# Refining an antibody against the phage lambda side tail fibre

The target is side tail fibre repeat 2 of the bacteriophage lambda protein Stf.

Target sequence: MALVLKDRVKESTTTTGTGTLTLVGAPTGFQTFSTAIGNGNTCYYAISSSGGAEWETGIGTVGSGTLARTTVLESSNSGSLVNFSAGSKDVFVTYPATKSMYDSAVYTGIDLSIIGGGAASTTTWGAYSINCGGAS

Starting antibody Fv, numbered sequentially along each chain: VH: EVQLVQSGAEVKKPGESLKISCKGSGYTFTDFFIGWVRQMPGKGLEWMGIIIPGNGKARYSPSFQGQVTISADKSITTAYLQWSSLKASDTAMYYCAREAGREGGNAFALWGQGTLVTVSS VL: DIVMTQTPLSSPVTLGQPASISCRSSQSDPGGRLAKELSWLQQRPGQPPRLLIYEASNRASGVPDRFSGSGAGTDFTLKISRVEAEDVGVYYCMQTLDLPWTFGGGTKVEIK

Predicted starting complex, target first:
């Protein structure tokens, strides 16, 4: 079982409630969850109701034509499973904002000496302050 | 009243085509999937497939893939099951069913009355 | 495919006595997901199926409280605390965890 990131993965569902989503095919130009992610693997998912009032992001486990809502990250129900009402929903792979990397996070192993070959100035990459010398 | 009403019993010969219907009423037809279930005489229930009527996309059980076509016409709130060429082994009762609302999820909570299809030479 | 195995195949029961029906999945369920997708159906003679239990243990609307469902993992049970004449019929479990969806083979409940 692996967490898989893929682009252009989207299917439709009408499943109601808090259970596993039944996925009924991808629109033109998109891949199914089974094809792109693979059964038994996990992915980040987003669910959006057609009216936009009900939504959920989380980590899901892909099954044959299904997506189990394994861990909710954020939702229109304050981070809990949404009890989806009837109607069409879009279900797609995403990279949620709560898992994104940005300026305040820096991976170990970046060799900052390669970057600092110029004028001295301070540039911040997340937790690091990059001083390029005194030319500014 | 929320209900699924199926077309009447059919008596056919092998090789003939057939399209049976399942009309949903009393609810928003495009909000729920419709499934088809076969019950051969004296036998249990078999899931044939499902459709989302709003977009017309269907999924089939492998046992029925290529054997039948599931479709829907949302303008008249009707789902269909059709064969291009019937076989004697298609003799069975055919049910349509709709997913539950919020209480029940994917479970089949609403059932049609069934359509008996008899295929004999 | 998930195979659902029901036992017994037939359950003749004296009126007013309990009946118990077992349903077992062919696949292990390490995430505990099957219970959310396990339902029980009743089919009275000559009638379409009727939803009795959803999510393994929740009674559907209009179902008498003599029907109860239980179980977890791969093993589930439907119980009728006191069988009435109207309870005659065939009972099916159904899984909606993975496609293709599958039913158990059915258990016939009959009087005597």
């Amino acid at each position: 079982m692996a967490l898989v990131l893929k682009d252009r993965v989207k299917e439709s569902t009408t499943t109601t409630g808090t259970g596993t989503l039944t996925l009924v095919g991808a629109p033109t130009g998109f891949q199914t969850f089974s094809t792109a992610i693979g059964n038994g693997n996990t992915c980040y998912y987003a669910i959006s109701s057609s009216g936009g009032a009900e939504w959920e992001t989380g980590i899901g486990t892909v099954g044959s034509g299904t997506l189990a809502r394994t861990t909710v990250l954020e939702s229109s129900n304050s981070g809990s499973l949404v009890n989806f009402s009837a109607g069409s929903k879009d279900v797609f792979v995403t990279y949620p904002a709560t898992k994104s990397m940005y300026d305040s996070a820096v991976y170990t192993g970046i060799d900052l000496s390669i970057i600092g070959g110029g004028a001295a100035s301070t540039t911040t990459w997340g937790a690091y302050s990059i001083n390029c010398g005194g030319a500014s | 009243e929320v209900q699924l009403v199926q077309s009447g019993a059919e008596v056919k010969k092998p090789g003939e085509s057939l399209k049976i219907s399942c009309k949903g009423s009393g609810y928003t037809f495009t909000d729920f999937f419709i499934g088809w279930v076969r019950q051969m005489p004296g036998k249990g229930l078999e899931w044939m497939g499902i459709i989302i009527p709003g977009n017309g996309k269907a999924r089939y059980s492998p046992s029925f893939q290529g054997q039948v076509t599931i479709s829907a016409d949302k303008s008249i709130t009707t789902a269909y099951l059709q064969w291009s060429s019937l076989k004697a082994s298609d003799t069975a009762m055919y049910y349509c069913a709709r997913e539950a609302g919020r209480e029940g999820g994917n479970a089949f909570a609403l059932w049609g009355q069934g359509t008996l299809v008899t295929v004999s030479s | 495919d998930i195979v659902m195995t029901q036992t017994p195949l037939s359950s003749p029961v004296t009126l007013g006595q309990p009946a118990s029906i077992s349903c077992r999945s062919s696949q292990s369920d390490p995430g505990g997901r099957l219970a959310k997708e396990l339902s029980w159906l009743q089919q009275r003679p000559g009638q379409p199926p009727r939803l009795l239990i959803y999510e393994a243990s929740n009674r559907a609307s209009g179902v008498p409280d003599r029907f109860s469902g239980s179980g977890a993992g791969t093993d589930f049970t439907l119980k009728i605390s006191r069988v009435e004449a109207e309870d005659v019929g065939v009972y099916y479990c159904m899984q909606t965890l993975d496609l293709p969806w599958t039913f158990g083979g059915g258990t016939k409940v009959e009087i005597k």

All structures and binding effects described here are computed predictions, not laboratory measurements.

## Heavy-chain CDR-H2 and CDR-H1

The first mutant is heavy-chain K57T/R59Y. Lys57 hydrogen-bonds to the backbone of target Ala26, while Arg59 forms a salt bridge with target Glu11, bonds to the Leu23 backbone and rests against Val24. Predicted affinity shows a steep decline from the starting sequence, which remains the working design. The mutant cannot be placed reliably on the target. Tyrosine cannot supply arginine's positive charge, so the lost salt bridge is a plausible cause, although neither substitution is tested alone.

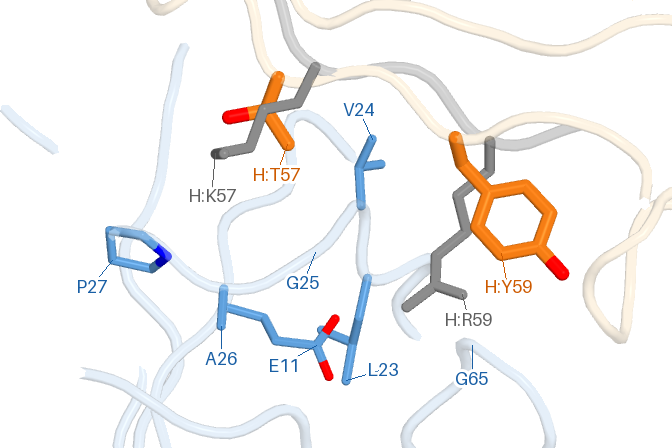
Heavy-chain K57T/R59Y near target Glu11, Leu23, Val24 and Ala26, with old side chains in gray, new ones in orange and target residues in blue. In every panel, a dashed line is a polar contact in that particular model; the text goes by what most predictions agree on, which may be fewer bonds.

Heavy-chain D31Q/F33N alters CDR-H1. Asp31 lies against target Ala86 and Gly87, sharing a backbone hydrogen bond with the latter, and the Phe33 backbone bonds to target Thr14. This mutant's computed affinity sinks far below that of the working design. No dependable binding arrangement emerges. Backbone bonds can in principle survive a substitution, so the original side chains may help to seat the loop.

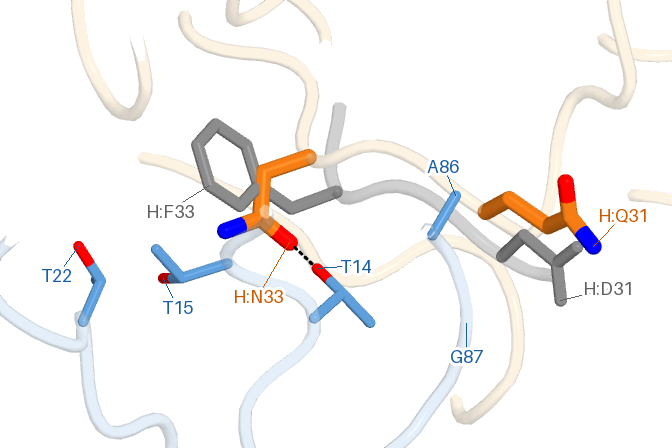
Heavy-chain D31Q/F33N with target Thr14, Thr22, Ala86 and Gly87.

## The CDR3 loops and their neighbours

Light-chain L97F enlarges a CDR-L3 residue whose backbone hydrogen-bonds to target Thr66. In a word, the prediction is neutral, and Leu97 stays. Phenylalanine keeps the same bond and adds nothing, as might be expected when the contact runs through the main chain.

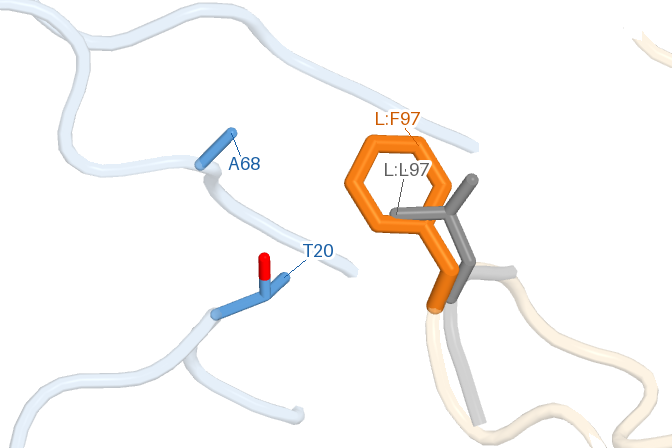
Light-chain L97F beside target Thr20 and Ala68.

Heavy-chain I50L/G105K changes Ile50 in CDR-H2, which grazes target Thr22 and Val24, and Gly105 in CDR-H3, which just reaches target Thr16. The modelled result is a large drop from the working design, and the pair is set aside. There is no trustworthy complex to inspect. Lysine may crowd the loop or disfavor a bend that glycine allows, though the differently branched leucine could also contribute.

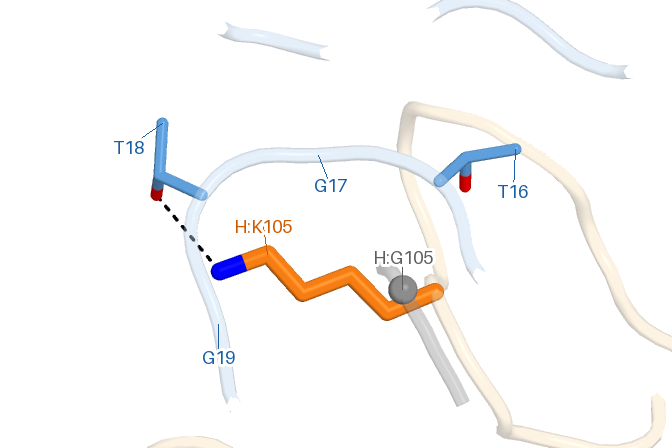
Heavy-chain G105K beside the target loop from Thr16 to Gly19.

In the same loops, heavy-chain G56S/E103S replaces residues that have no consistent contact with the target. Its predicted affinity stays about level with the working design, so neither substitution is kept. The serines do not engage the target either, which probably explains the indifference.

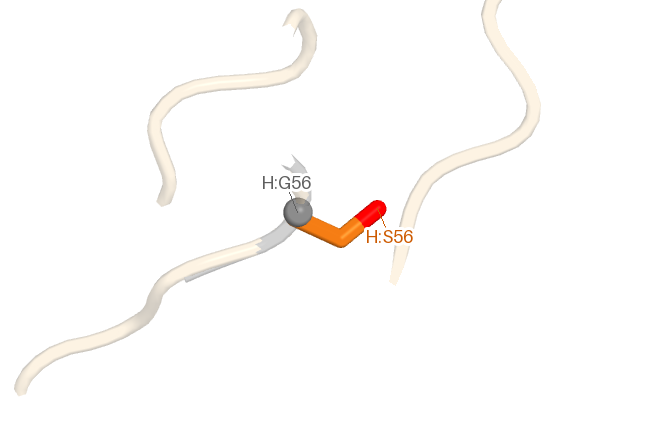
Heavy-chain G56S, with no target residue near enough to show.

Light-chain K36Q/D98S removes two charges. Lys36 in CDR-L1 hydrogen-bonds to target Thr18, and Asp98 in CDR-L3 to target Thr66. The computed verdict is neutral, and the working design is unchanged. Both bonds give way to glancing contacts, Gln36 with target Thr18 and Gly19, and Ser98 with target Ser64 and Thr66. The original bonds may be worth little, as often happens when water can satisfy the same groups.

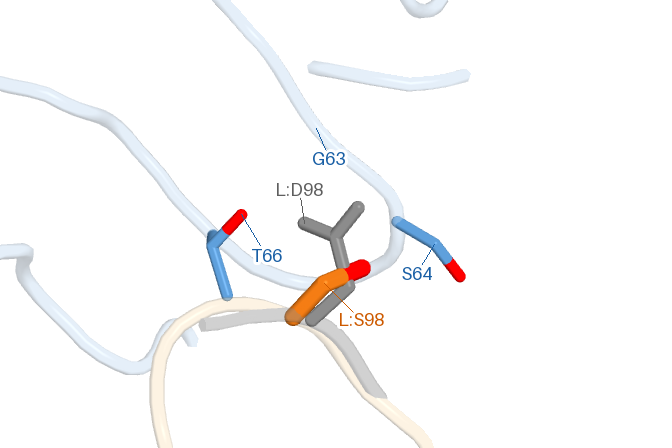
Light-chain D98S with target Gly63, Ser64 and Thr66.

Heavy-chain F32R/N106P replaces Phe32, which leans on target Ala86, and Asn106, which hydrogen-bonds to target Thr15, Thr22 and the Thr20 backbone. Predicted binding declines sharply from the working design, and the mutant is dropped. Its position on the target is unresolved. Proline lacks asparagine's side-chain amide and restricts the backbone, so it probably suits this threonine cluster poorly, but the new charge at position 32 may share responsibility.

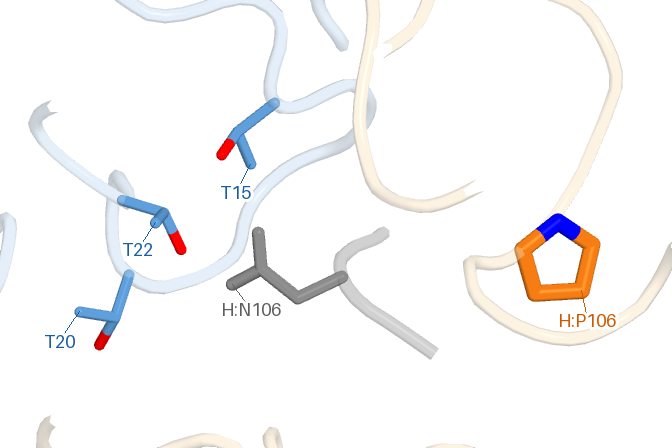
Heavy-chain N106P, overlaid on the earlier design's pose, with target Thr15, Thr20 and Thr22.

## Around target Thr20 and Val24

The next mutant pairs heavy-chain I52N with light-chain E37D. Ile52 sits against target Ser12, Thr13, Thr14 and Val24, while Glu37 touches target Thr20 and bonds to its backbone. Modelled affinity rises above that of the working design, and both substitutions are carried forward.

Asn52 stays against target Val24 and now hydrogen-bonds to its backbone, as does heavy-chain Asn55. Asp37 bonds to both the backbone and side chain of target Thr20. Elsewhere, the heavy-chain Gly105 backbone gains a bond to target Thr16, while heavy-chain Asn106 loses its bond to Thr20. Short polar side chains seem to match the target's exposed backbone and hydroxyls, although the credit cannot be divided between them.

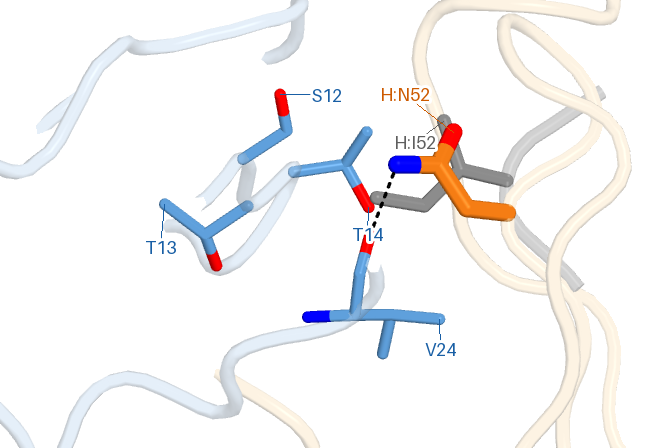
Heavy-chain I52N with target Ser12, Thr13, Thr14 and Val24.

Light-chain D37T/D98E changes the new aspartate at target Thr20 along with Asp98, which now bonds to target Thr66 and the Ser64 backbone. The forecast is much worse, so both aspartates remain. No convincing complex is obtained. Threonine may be unable to reproduce the carboxylate's hold on Thr20, or the longer glutamate may fit badly at a position that tolerates a small serine.

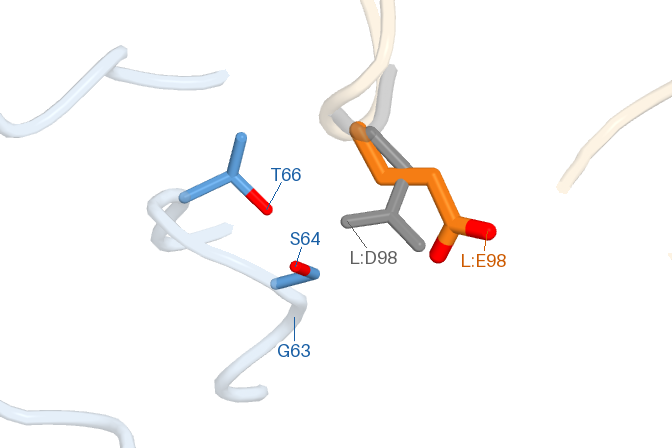
Light-chain D98E, overlaid on the earlier design's pose, with target Gly63, Ser64 and Thr66.

Heavy-chain K57Y replaces a lysine that lies against target Gly25 and bonds to the Ala26 backbone. Predicted affinity improves on the working design, and Tyr57 is adopted. The tyrosine covers target Val24 as well as Gly25, though the Ala26 bond is absent in this model. Here the gain belongs to a single substitution, probably because a flat ring offers this stretch a broader, more rigid surface than lysine does.

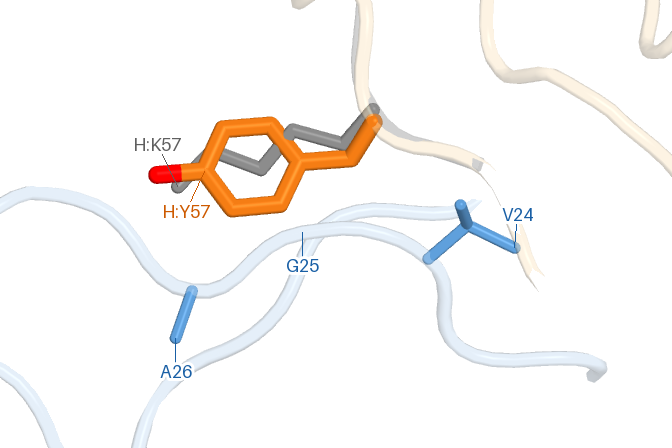
Heavy-chain K57Y beside target Val24, Gly25 and Ala26.

Heavy-chain F33L is combined with light-chain D37E. Besides its backbone bond to target Thr14, Phe33 now nestles among target Thr13, Thr14, Thr22 and Val24. Asp37 touches target Gly19 and bonds to Thr20. The mutant's expected affinity falls below that of the working design, and it is not kept.

Leu33 retains the backbone bond but lies against only Thr22 and Val24, and Glu37 loses the bond to the Thr20 hydroxyl. Contacts elsewhere shift in both directions. Reduced coverage by leucine and a less well placed carboxylate are both reasonable explanations.

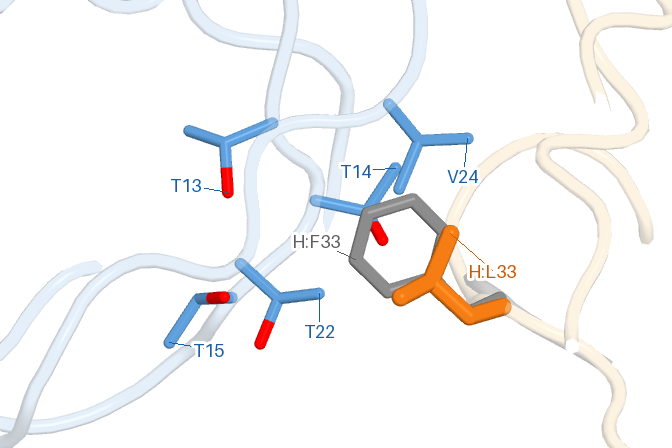
Heavy-chain F33L with target Thr13, Thr14, Thr22 and Val24.

Heavy-chain D31T with light-chain D37N replaces the aspartate beside target Ala86 and Gly87 and the one bonded to target Thr20. In short, the prediction is far worse, and the working design stands. Thr31 preserves the backbone bond to Gly87 but loses Ala86, while Asn37 only skims Gly19 and Thr20. Since asparagine is about the size of aspartate, its lost bonds suggest that the carboxylate itself matters, though D31T may also carry a cost.

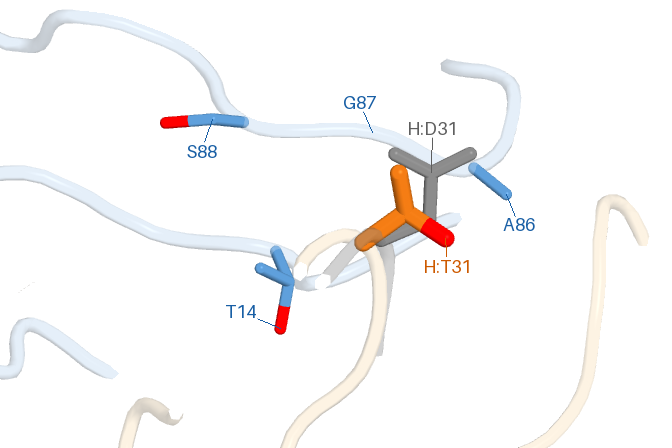
Heavy-chain D31T with target Thr14, Ala86, Gly87 and Ser88.

## CDR-H3 at target Thr16

Heavy-chain E103G removes a side chain that makes no lasting contact with the target. Computed affinity shows an improvement, and Gly103 joins the working design. The glycine lightly brushes target Thr16, Gly17, Asn83 and Phe84, and light-chain Lys36 regains a bond to target Thr18. Serine here was neutral alongside G56S, so removing the charge is probably not the whole explanation. Glycine's small size and flexibility may let the loop settle closer.

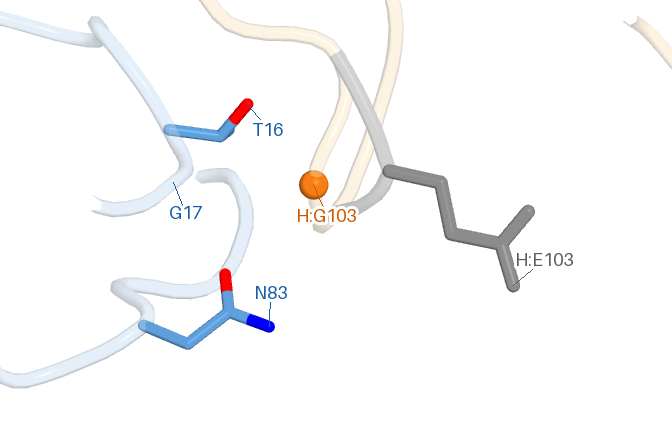
Heavy-chain E103G near target Thr16, Gly17 and Asn83.

Heavy-chain R102Y comes with light-chain G31D. Arg102 forms a salt bridge with target Glu54, bonds to the Asn83 backbone and touches Ser85, whereas Gly31 has no regular partner on the target. This mutant's predicted affinity climbs above that of the working design, and both substitutions are retained.

Tyr102 gives up the arginine's contacts and only grazes target Thr16, and light-chain Asp31 remains unengaged, so their own contacts do not explain the gain. Elsewhere, the heavy-chain Gly103 backbone bonds to target Thr16, light-chain Lys36 bonds to the target Thr18 backbone, and light-chain Leu97 meets target Thr20. Light-chain Asp98 loses its bond to target Thr66. The benefit may come from this resettling, driven by either substitution or both.

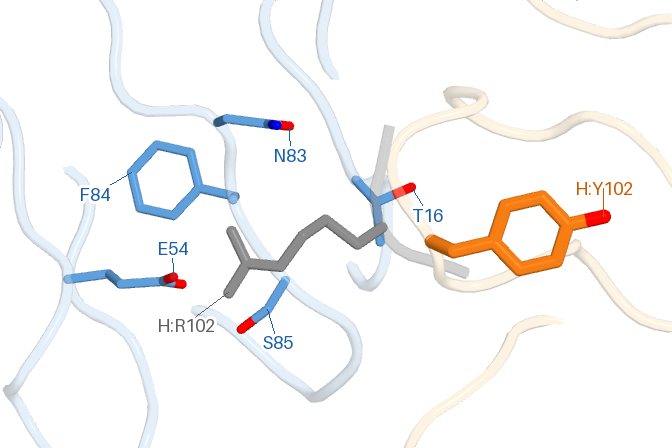
Heavy-chain R102Y with target Thr16, Glu54, Asn83 and Ser85.

## CDR-H2 at target Gly25

Heavy-chain Y57W enlarges the ring lying over target Val24 and Gly25, where the tyrosine by now also bonds to the Ala26 backbone. The modelled outcome is best summed up as neutral, and Tyr57 stays. Tryptophan covers the same residues and reaches target Thr32 but lacks the Ala26 bond, so the added surface may simply offset that loss.

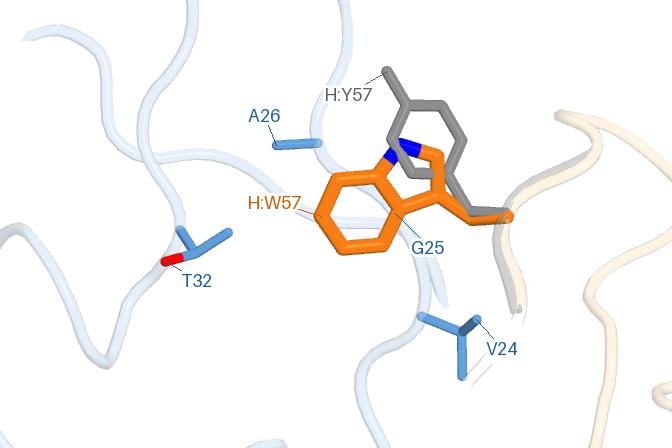
Heavy-chain Y57W with target Val24, Gly25, Ala26 and Thr32.

## The interface as a whole

The best design carries heavy-chain I52N/K57Y/R102Y/E103G and light-chain G31D/E37D. It is predicted to bind far better than the starting antibody, with a confidently modelled interface.

Final sequence: VH: EVQLVQSGAEVKKPGESLKISCKGSGYTFTDFFIGWVRQMPGKGLEWMGIINPGNGYARYSPSFQGQVTISADKSITTAYLQWSSLKASDTAMYYCAREAGYGGGNAFALWGQGTLVTVSS VL: DIVMTQTPLSSPVTLGQPASISCRSSQSDPDGRLAKDLSWLQQRPGQPPRLLIYEASNRASGVPDRFSGSGAGTDFTLKISRVEAEDVGVYYCMQTLDLPWTFGGGTKVEIK

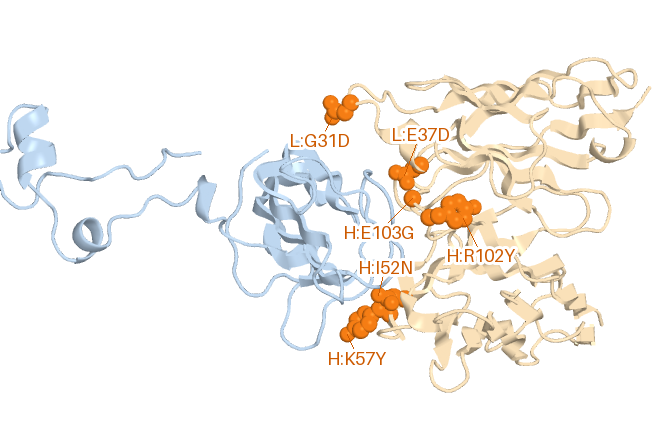
The final complex, with the target in pale blue, the antibody in pale orange and side chains that differ from the start as orange spheres.

The predictions favor a binder that meets the target's threonine-rich stretch, from Thr13 to Thr22, with well-placed polar groups. Heavy-chain Glu99 and Asn106 bond to its hydroxyls, and heavy-chain glycines 103 to 105 bring their backbone up to target Thr16. Aspartate is the preferred residue at light-chain 37, although it is never varied alone and is not among the final model's main contacts.

Around target Val24, the favored heavy-chain residues are phenylalanine at 33, small amides at 52 and 55, an aromatic ring at 57, and arginine at 59 to pair with target Glu11. Heavy-chain Asp31 and Phe32 cover target Gly87 and Ala86, while light-chain Leu97, Leu99 and Trp101 provide nonpolar surface around target Thr20 and Thr22.

Paired substitutions argue against removing heavy-chain Arg59, shrinking heavy-chain Phe33, placing lysine at heavy-chain 105 or proline at 106, and neutralizing light-chain Asp37. Extra bulk at light-chain 97, or beyond tyrosine at heavy-chain 57, brings no predicted benefit.